# Tuning a helical minibinder against a RepB partition domain

How do you cover a greasy patch that is ringed with arginines? A binder here has to fit nonpolar side chains against leucine, isoleucine and proline while accommodating the positive charges next door. The target is a RepB plasmid partition domain-containing protein from Burkholderiales, and the binder is an 85-residue, three-helix minibinder. Every structure and outcome below is computed by a prediction model, and none is a lab measurement.

Target sequence: MDKGAIYRKTKKGLAEITSAERSVDRRLRPLLILVDGHRTAARIHALMSGIGIREEDFDQLAAGGYIETIARPDSVVAANDDTRPTQSAPPAPLTRRTSFERFSDGQRYLCETATDKLGLRSFLFVLKLEKCSSAEQLMAVLPEFEQALAKKLDKDYARHCRKIAETILRE

Starting binder: ESERRRRFRRRLYDFFQRLDELRSRFERRPLSSEERRELREVFLDYFDELEAFYEEQGRDDFPEDPEFQRELEEILRTMQRLLRQ

Here is the predicted structure of the unmutated complex.
């Protein structure tokens, strides 16, 4: 595996995904699908090593004709992937934010905090958060959020996190 | 379109409920090697369902769909974080 190479699906690789007849090992199919011509092999491997994908698995798919490397990377990805983040430094909003901004910021805060602090159970909580469509609905979830944090960590920390969320959602 | 996204989220929700049930047996400790293998198998089962969902939609281009790719990457990042505990 060339860790700096960018892989893409060949026509055979794409046909394998959409075919009723499956030739690629079930374990390797997520790798085949994730290869999209925009990520280096190293980045893909970093994402997938936890589910058991090894560097030689790239070679196996390439040898089977399902994926192939594409050209020198320099000017391909970075220019197209303008990483102008929204500079979402959460600190001091000096003007009152819109209802959508409060919702978006609150949802982000809750999802990131739950992911960081609640481990595997955070997935269920995050799905509940994604079903919310307003700051008011997120406010209704805060008791459950606080209870989960208090059970996992500590009641004072959980209360603190809840007050931060309330401030984000109300401001 | 939004109905497809809603059904996809439902399948994702069912997947994470299965993961949570697996993990709840062992509460706040790191996952054992056996539990890690079971988690990988649960992921592979879900991935089969995900593929079937997109095939049912009749979309030959779904592997190149940016929204699909982004959601897959988010799932993988979460799995990786949990497996590294």
């Amino acid at each position: 595996m060339d860790k700096g190479a960018i892989y893409r699906k060949t026509k055979k690789g794409l046909a394998e995904i959409t075919s009723a007849e499956r030739s690629v090992d079930r374990r390797l199919r997520p790798l085949l699908i994730l290869v999209d011509g925009h990520r280096t092999a190293a980045r893909i491997h970093a994402l997938m090593s936890g589910i058991g994908i090894r560097e030689e698995d790239f070679d196996q798919l390439a040898a089977g004709g399902y994926i192939e490397t594409i050209a020198r990377p320099d000017s391909v990805v970075a220019a197209n992937d303008d990483t102008r983040p929204t500079q979402s430094a959460p600190p001091a909003p000096l003007t009152r934010r819109t209802s959508f901004e409060r919702f978006s910021d609150g949802q982000r805060y809750l999802c990131e905090t739950a992911t960081d602090k609640l481990g595997l159970r955070s997935f269920l909580f995050v799905l509940k958060l994604e079903k919310c469509s307003s700051a008011e609905q997120l406010m209704a979830v805060l008791p459950e959020f606080e209870q989960a944090l208090a059970k996992k960590l500590d009641k004072d920390y959980a209360r603190h996190c809840r007050k931060i969320a309330e401030t984000i959602l109300r401001e | 379109e939004s109905e497809r996204r809603r059904r996809f989220r439902r399948r994702l929700y069912d997947f994470f409920q299965r993961l949570d049930e697996l993990r709840s047996r062992f509460e706040r400790r790191p996952l054992s090697s056996e539990e890690r293998r079971e988690l990988r198998e649960v992921f592979l089962d879900y991935f089969d369902e995900l593929e079937a969902f997109y095939e049912e939609q009749g979309r030959d281009d779904f592997p190149e769909d940016p929204e699909f790719q982004r959601e897959l990457e988010e799932i993988l990042r979460t799995m990786q974080r949990l497996l590294r505990q």

Each step edits the binder and is compared with the parent sequence, meaning the best design up to that point.

## Step 1: R37E and F47I

With R37E and F47I, both in helix 2, predicted binding improves. Position 37 has no lasting contact with the target as either residue. F47 lies across target R29, P30 and I33, whereas the smaller I47 keeps only P30. The binder also repositions, bringing its L39 onto target F123 and its Y46 onto target L127.

A better overall fit or a charge better matched to this basic site could be responsible, but this step cannot separate the edits. Both enter the parent sequence.

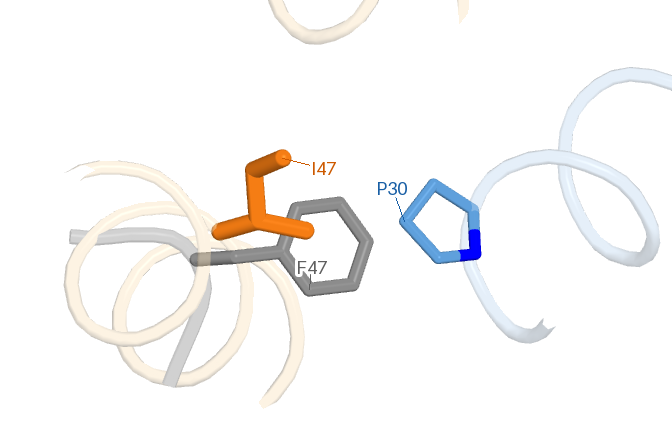
F47I beside target P30, with the old binder overlaid on the new pose, the old side chain in gray, the new one in orange and target residues in blue. Throughout, dashed lines are the polar contacts of just the one model drawn; the text counts only contacts that most of the models share.

## Step 2: L19G and D45E

Predicted affinity drops with L19G in helix 1 and D45E in helix 2. L19 rests on target F123, and glycine gives up that contact while also being a poor helix former. D45 forms a salt bridge with target R26, which the longer glutamate only grazes despite having the same charge. Either loss could matter, and the parent sequence stays.

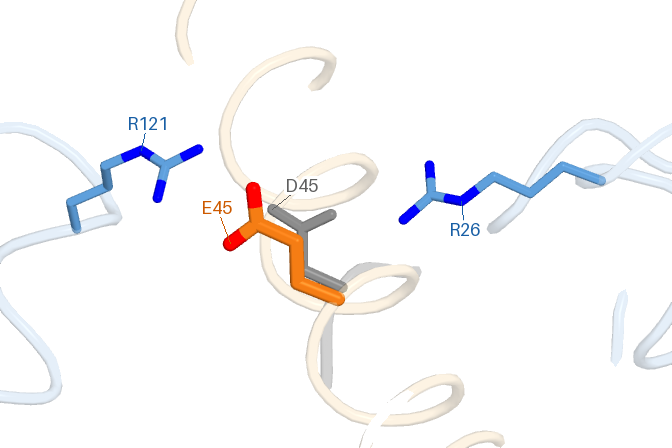
D45E with target R26 and R121, the old binder overlaid on the new pose.

## Step 3: E55M and F68L

With E55M and F68L, the binder is predicted to hold the target about as tightly. In helix 2, E55 only brushes target T18, and methionine does little more against I17 and T18. In helix 3, leucine loses most of the contact F68 makes with target I33, but binder E51 moves onto that residue, perhaps compensating. Neither edit is kept.

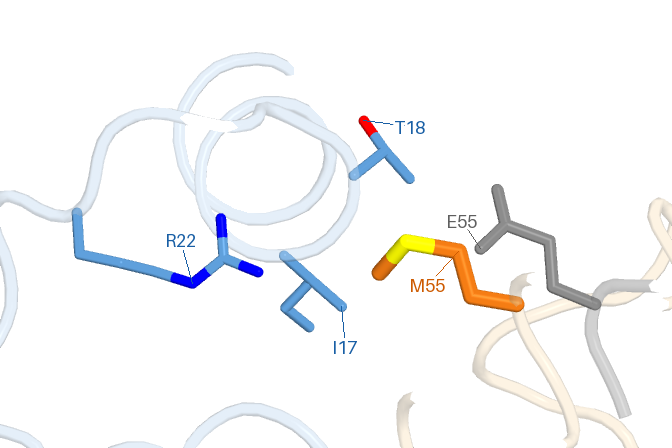
E55M near target I17, T18 and R22.

## Step 4: R23L and E51A

Next come R23L and E51A, which leave modeled binding essentially unchanged. Leucine gives position 23 in helix 1 a new nonpolar contact with target L120. Alanine in helix 2 removes the E51 salt bridge to target R29, but binder D48 picks up that arginine. Gains and losses may simply cancel, and the parent sequence stands.

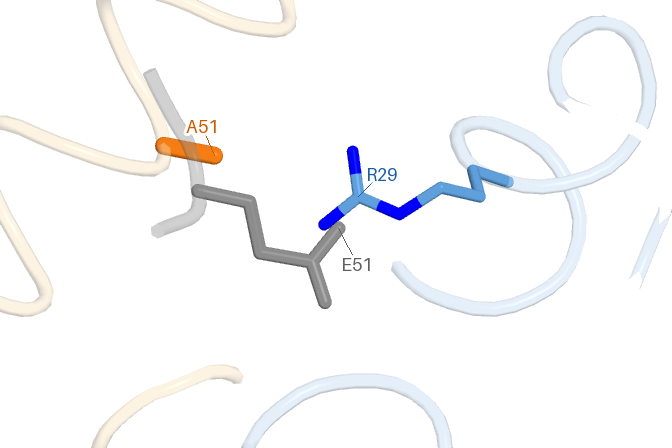
E51A next to target R29, the old binder overlaid on the new pose.

## Step 5: L19F and R77I

With L19F and R77I, predicted binding gets stronger. The aromatic ring at 19 in helix 1 keeps target F123 and also reaches L127. In helix 3, R77 touches target L47 but puts a positive charge near target R43. Isoleucine keeps the contact without that repulsion. In the shifted pose, binder F43 also settles against target P30 and I51.

Both edits make chemical sense, though neither can take the credit alone. Both are carried forward.

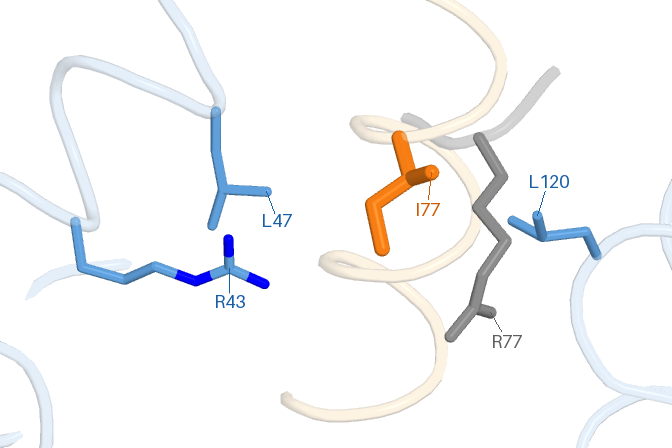
R77I with target R43, L47 and L120, the old binder overlaid on the new pose.

## Step 6: F16I and Q80M

Predicted affinity falls sharply with F16I and Q80M. In the parent sequence, F16 in helix 1 contacts target V126. Q80 in helix 3 leans on target L47 and hydrogen bonds to S49 and the backbone of A46 and G50.

The edited binder has no reliable placement, so its contacts cannot be read. Methionine cannot reproduce the hydrogen bonds of an amide, which makes it a plausible culprit, but losing the ring at 16 may contribute too. Both edits are dropped.

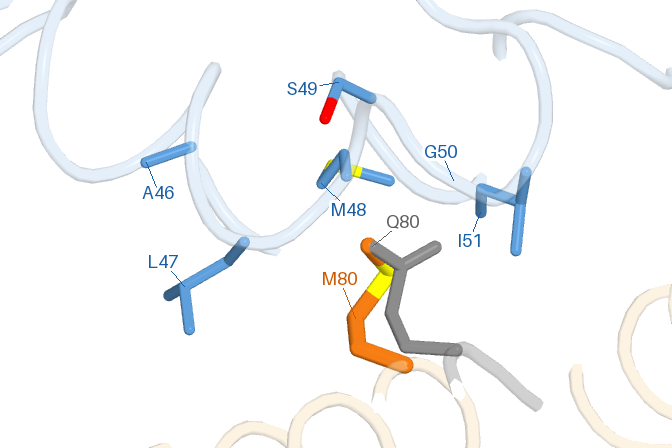
Q80M beside target A46, L47, M48, S49, G50 and I51.

## Step 7: I47F

With I47F, which restores the original helix 2 residue, the binder is expected to bind less tightly. Phenylalanine keeps target P30 and adds I33, so local contacts alone don't explain the result. The pose moves, however, and binder L76 loses target M48, suggesting that the ring's bulk disturbs the fit elsewhere. I47 stays.

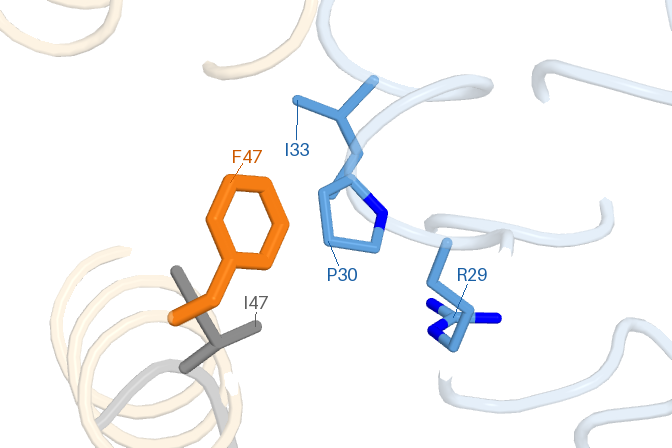
I47F against target R29, P30 and I33.

## Step 8: E73R and T78R

Here the model sees E73R and T78R, both in helix 3, and predicts much weaker binding. E73 forms salt bridges with target R39 and R43. Arginine finds target D36 instead, but sits close to the like charge of R39, and binder Q69 loses its hydrogen bonds to that same residue.

Position 78 makes no stable contact before or after. The charge reversal is the more visible suspect, although it is not isolated here. Neither edit is kept.

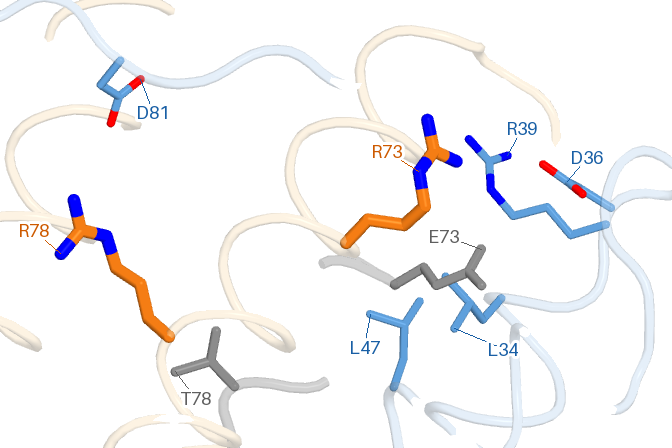
E73R and T78R with target L34, D36, R39, L47 and D81, the old binder overlaid on the new pose.

## Step 9: L44F

On its own, L44F improves predicted binding. Leucine at this helix 2 position touches target R26 and P30, while phenylalanine spans R27, P30 and I51. A broad ring can lie against both proline and the aliphatic stem of an arginine, and its extra reach to I51 probably helps. F44 joins the parent sequence.

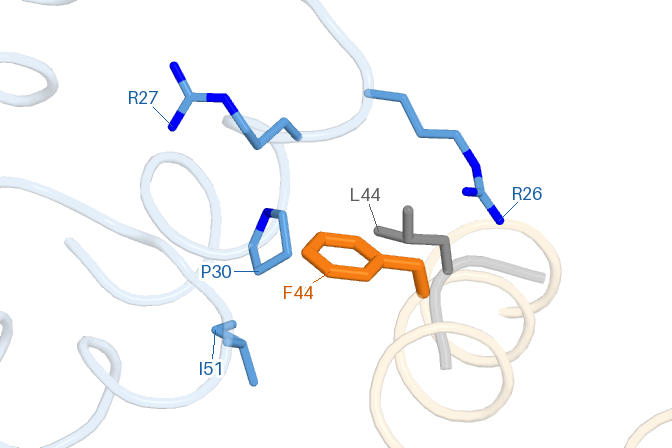
L44F among target R26, R27, P30 and I51.

## Step 10: E73R

Predicted affinity declines with E73R alone. Again the salt bridges to target R39 and R43 give way to pairing with D36 and a like-charge approach to R39, while contact with target L47 survives. This supports an acid at 73, so the glutamate stays. The drop is smaller than in step 8, but the parent sequence has changed, so the difference cannot be pinned on T78R.

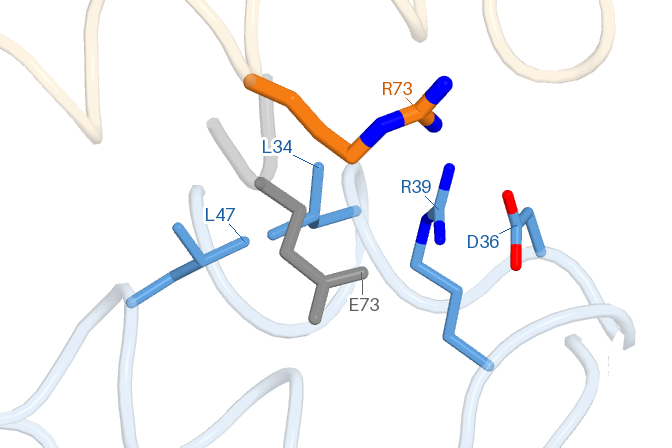
E73R with target L34, D36, R39 and L47, the old binder overlaid on the new pose.

## Step 11: E67D

With E67D, computed binding is about as tight as before. Shortening this helix 3 acid breaks its salt bridge with target R121. As the pose adjusts, binder E71 pairs with target K152 and binder Y13 meets target L124, which may make up for it. The parent sequence keeps E67.

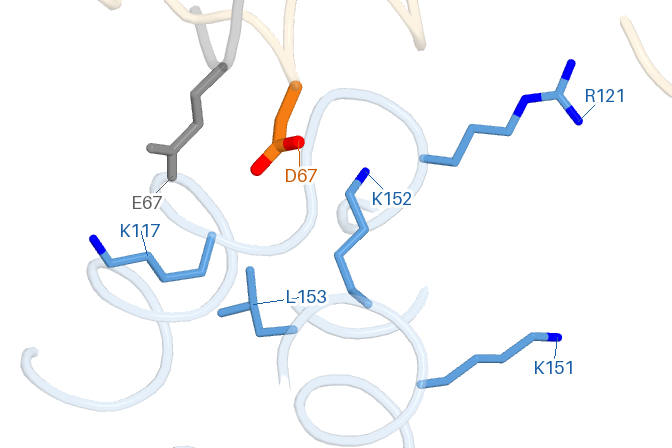
E67D near target K117, R121, K151, K152 and L153.

## Step 12: I47F and A52R

Modeled together, I47F and A52R in helix 2 impair binding. The ring extends from target P30 to R29 and I33, while position 52 hardly touches target R22 as either alanine or arginine. Elsewhere, binder P63 loses target L14 and binder Q69 loses its packing on target L34. The result echoes step 7 and says little about A52R. Neither edit is retained.

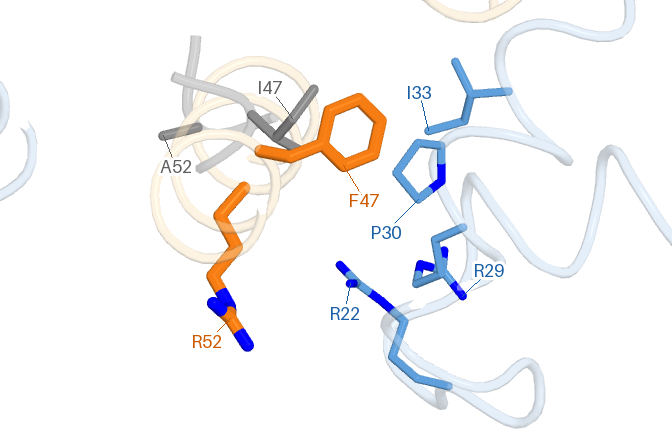
I47F and A52R with target R22, R29, P30 and I33, the old binder overlaid on the new pose.

## Step 13: I47F and E64L

Combining I47F with E64L, predicted binding suffers. F47 again covers target R29, P30 and I33. In the loop before helix 3, leucine trades the E64 salt bridge with target K9 and contact with D36 for nonpolar contacts with L14 and I17. That trade does not rescue the design, but F47 obscures its separate effect. The parent sequence is unchanged.

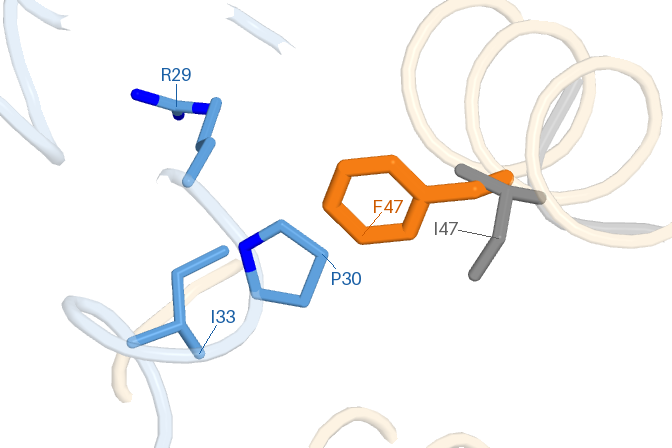
I47F beside target R29, P30 and I33, the old binder overlaid on the new pose.

## Step 14: I47F and D60F

Predicted affinity is lower with I47F and D60F. F47 adds target I33 to its P30 contact. In the loop, D60 touches target L14, whereas phenylalanine meets T18, and binder P63 also comes off L14. The pose holds this time, so wholesale movement cannot account for every setback involving F47. The effect of D60F itself is unresolved, and both edits are discarded.

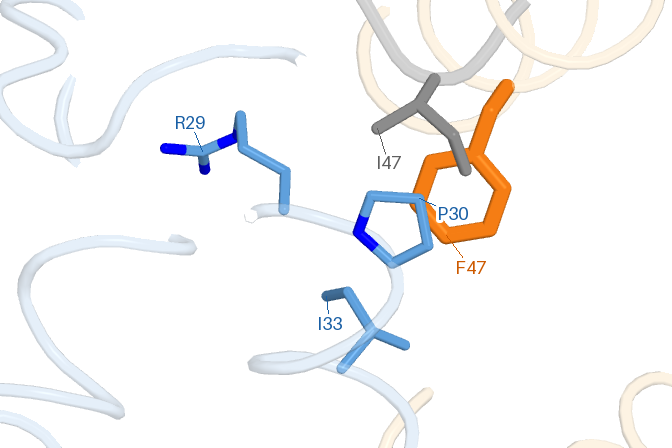
I47F with target R29, P30 and I33.

## Step 15: L76V

With L76V, the binder is predicted to grip less tightly. L76 in helix 3 nestles among target L34, L47 and M48, but the shorter valine reaches only L47. It probably underfills this nonpolar spot, and it is also less comfortable in a helix. Leucine stays.

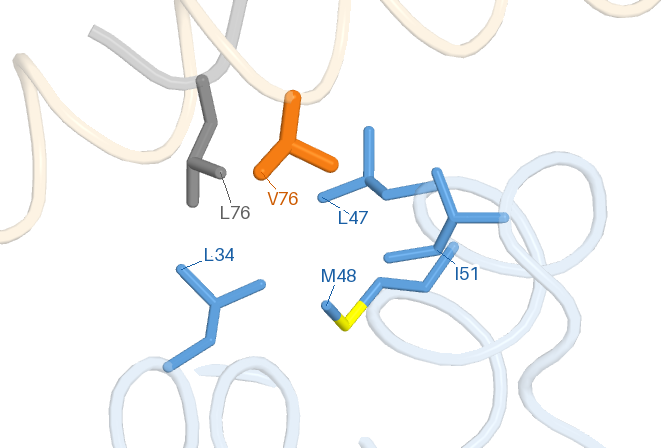
L76V among target L34, L47, M48 and I51.

## What this target wants from a binder

The best design comes from step 9 and carries L19F, R37E, L44F, F47I and R77I. Its predicted binding is far better than that of the starting binder, and its interface is modeled with confidence.

Final binder: ESERRRRFRRRLYDFFQRFDELRSRFERRPLSSEEREELREVFFDYIDELEAFYEEQGRDDFPEDPEFQRELEEILITMQRLLRQ

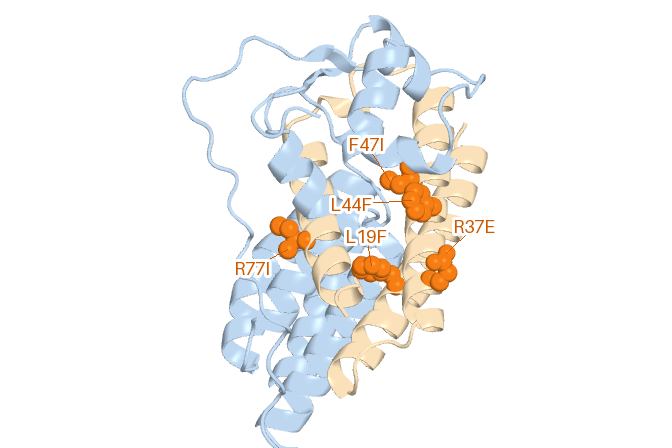
The final complex, with the target in pale blue, the binder in pale orange and side chains that differ from the start as orange spheres.

Helices 2 and 3 carry most of the interface, and the predictions favor nonpolar side chains sized to each spot. That means phenylalanine at binder 44, alongside F43, over target P30 and I51. It also means compact isoleucine at 47, and leucine at 76 to reach target L34, L47 and M48. Binder F16 and I75 cover target L120 and F123. F19 and I77 have support only as a pair, and F19 shows no steady target contact in the final model.

Among the polar positions, the clearest preference is for glutamate at binder 73, facing target R39 and R43. Binder D45 against target R26 and the hydrogen-bonding Q80 also look worth keeping, though each was changed only alongside another edit. The salt bridges from binder 51 and 67 appear more negotiable.

The predictions argue against arginine at 73, valine at 76 and phenylalanine at 47. That last ring touches more of the target, yet every step that reintroduces it fares worse, so extra contact alone is a poor guide here.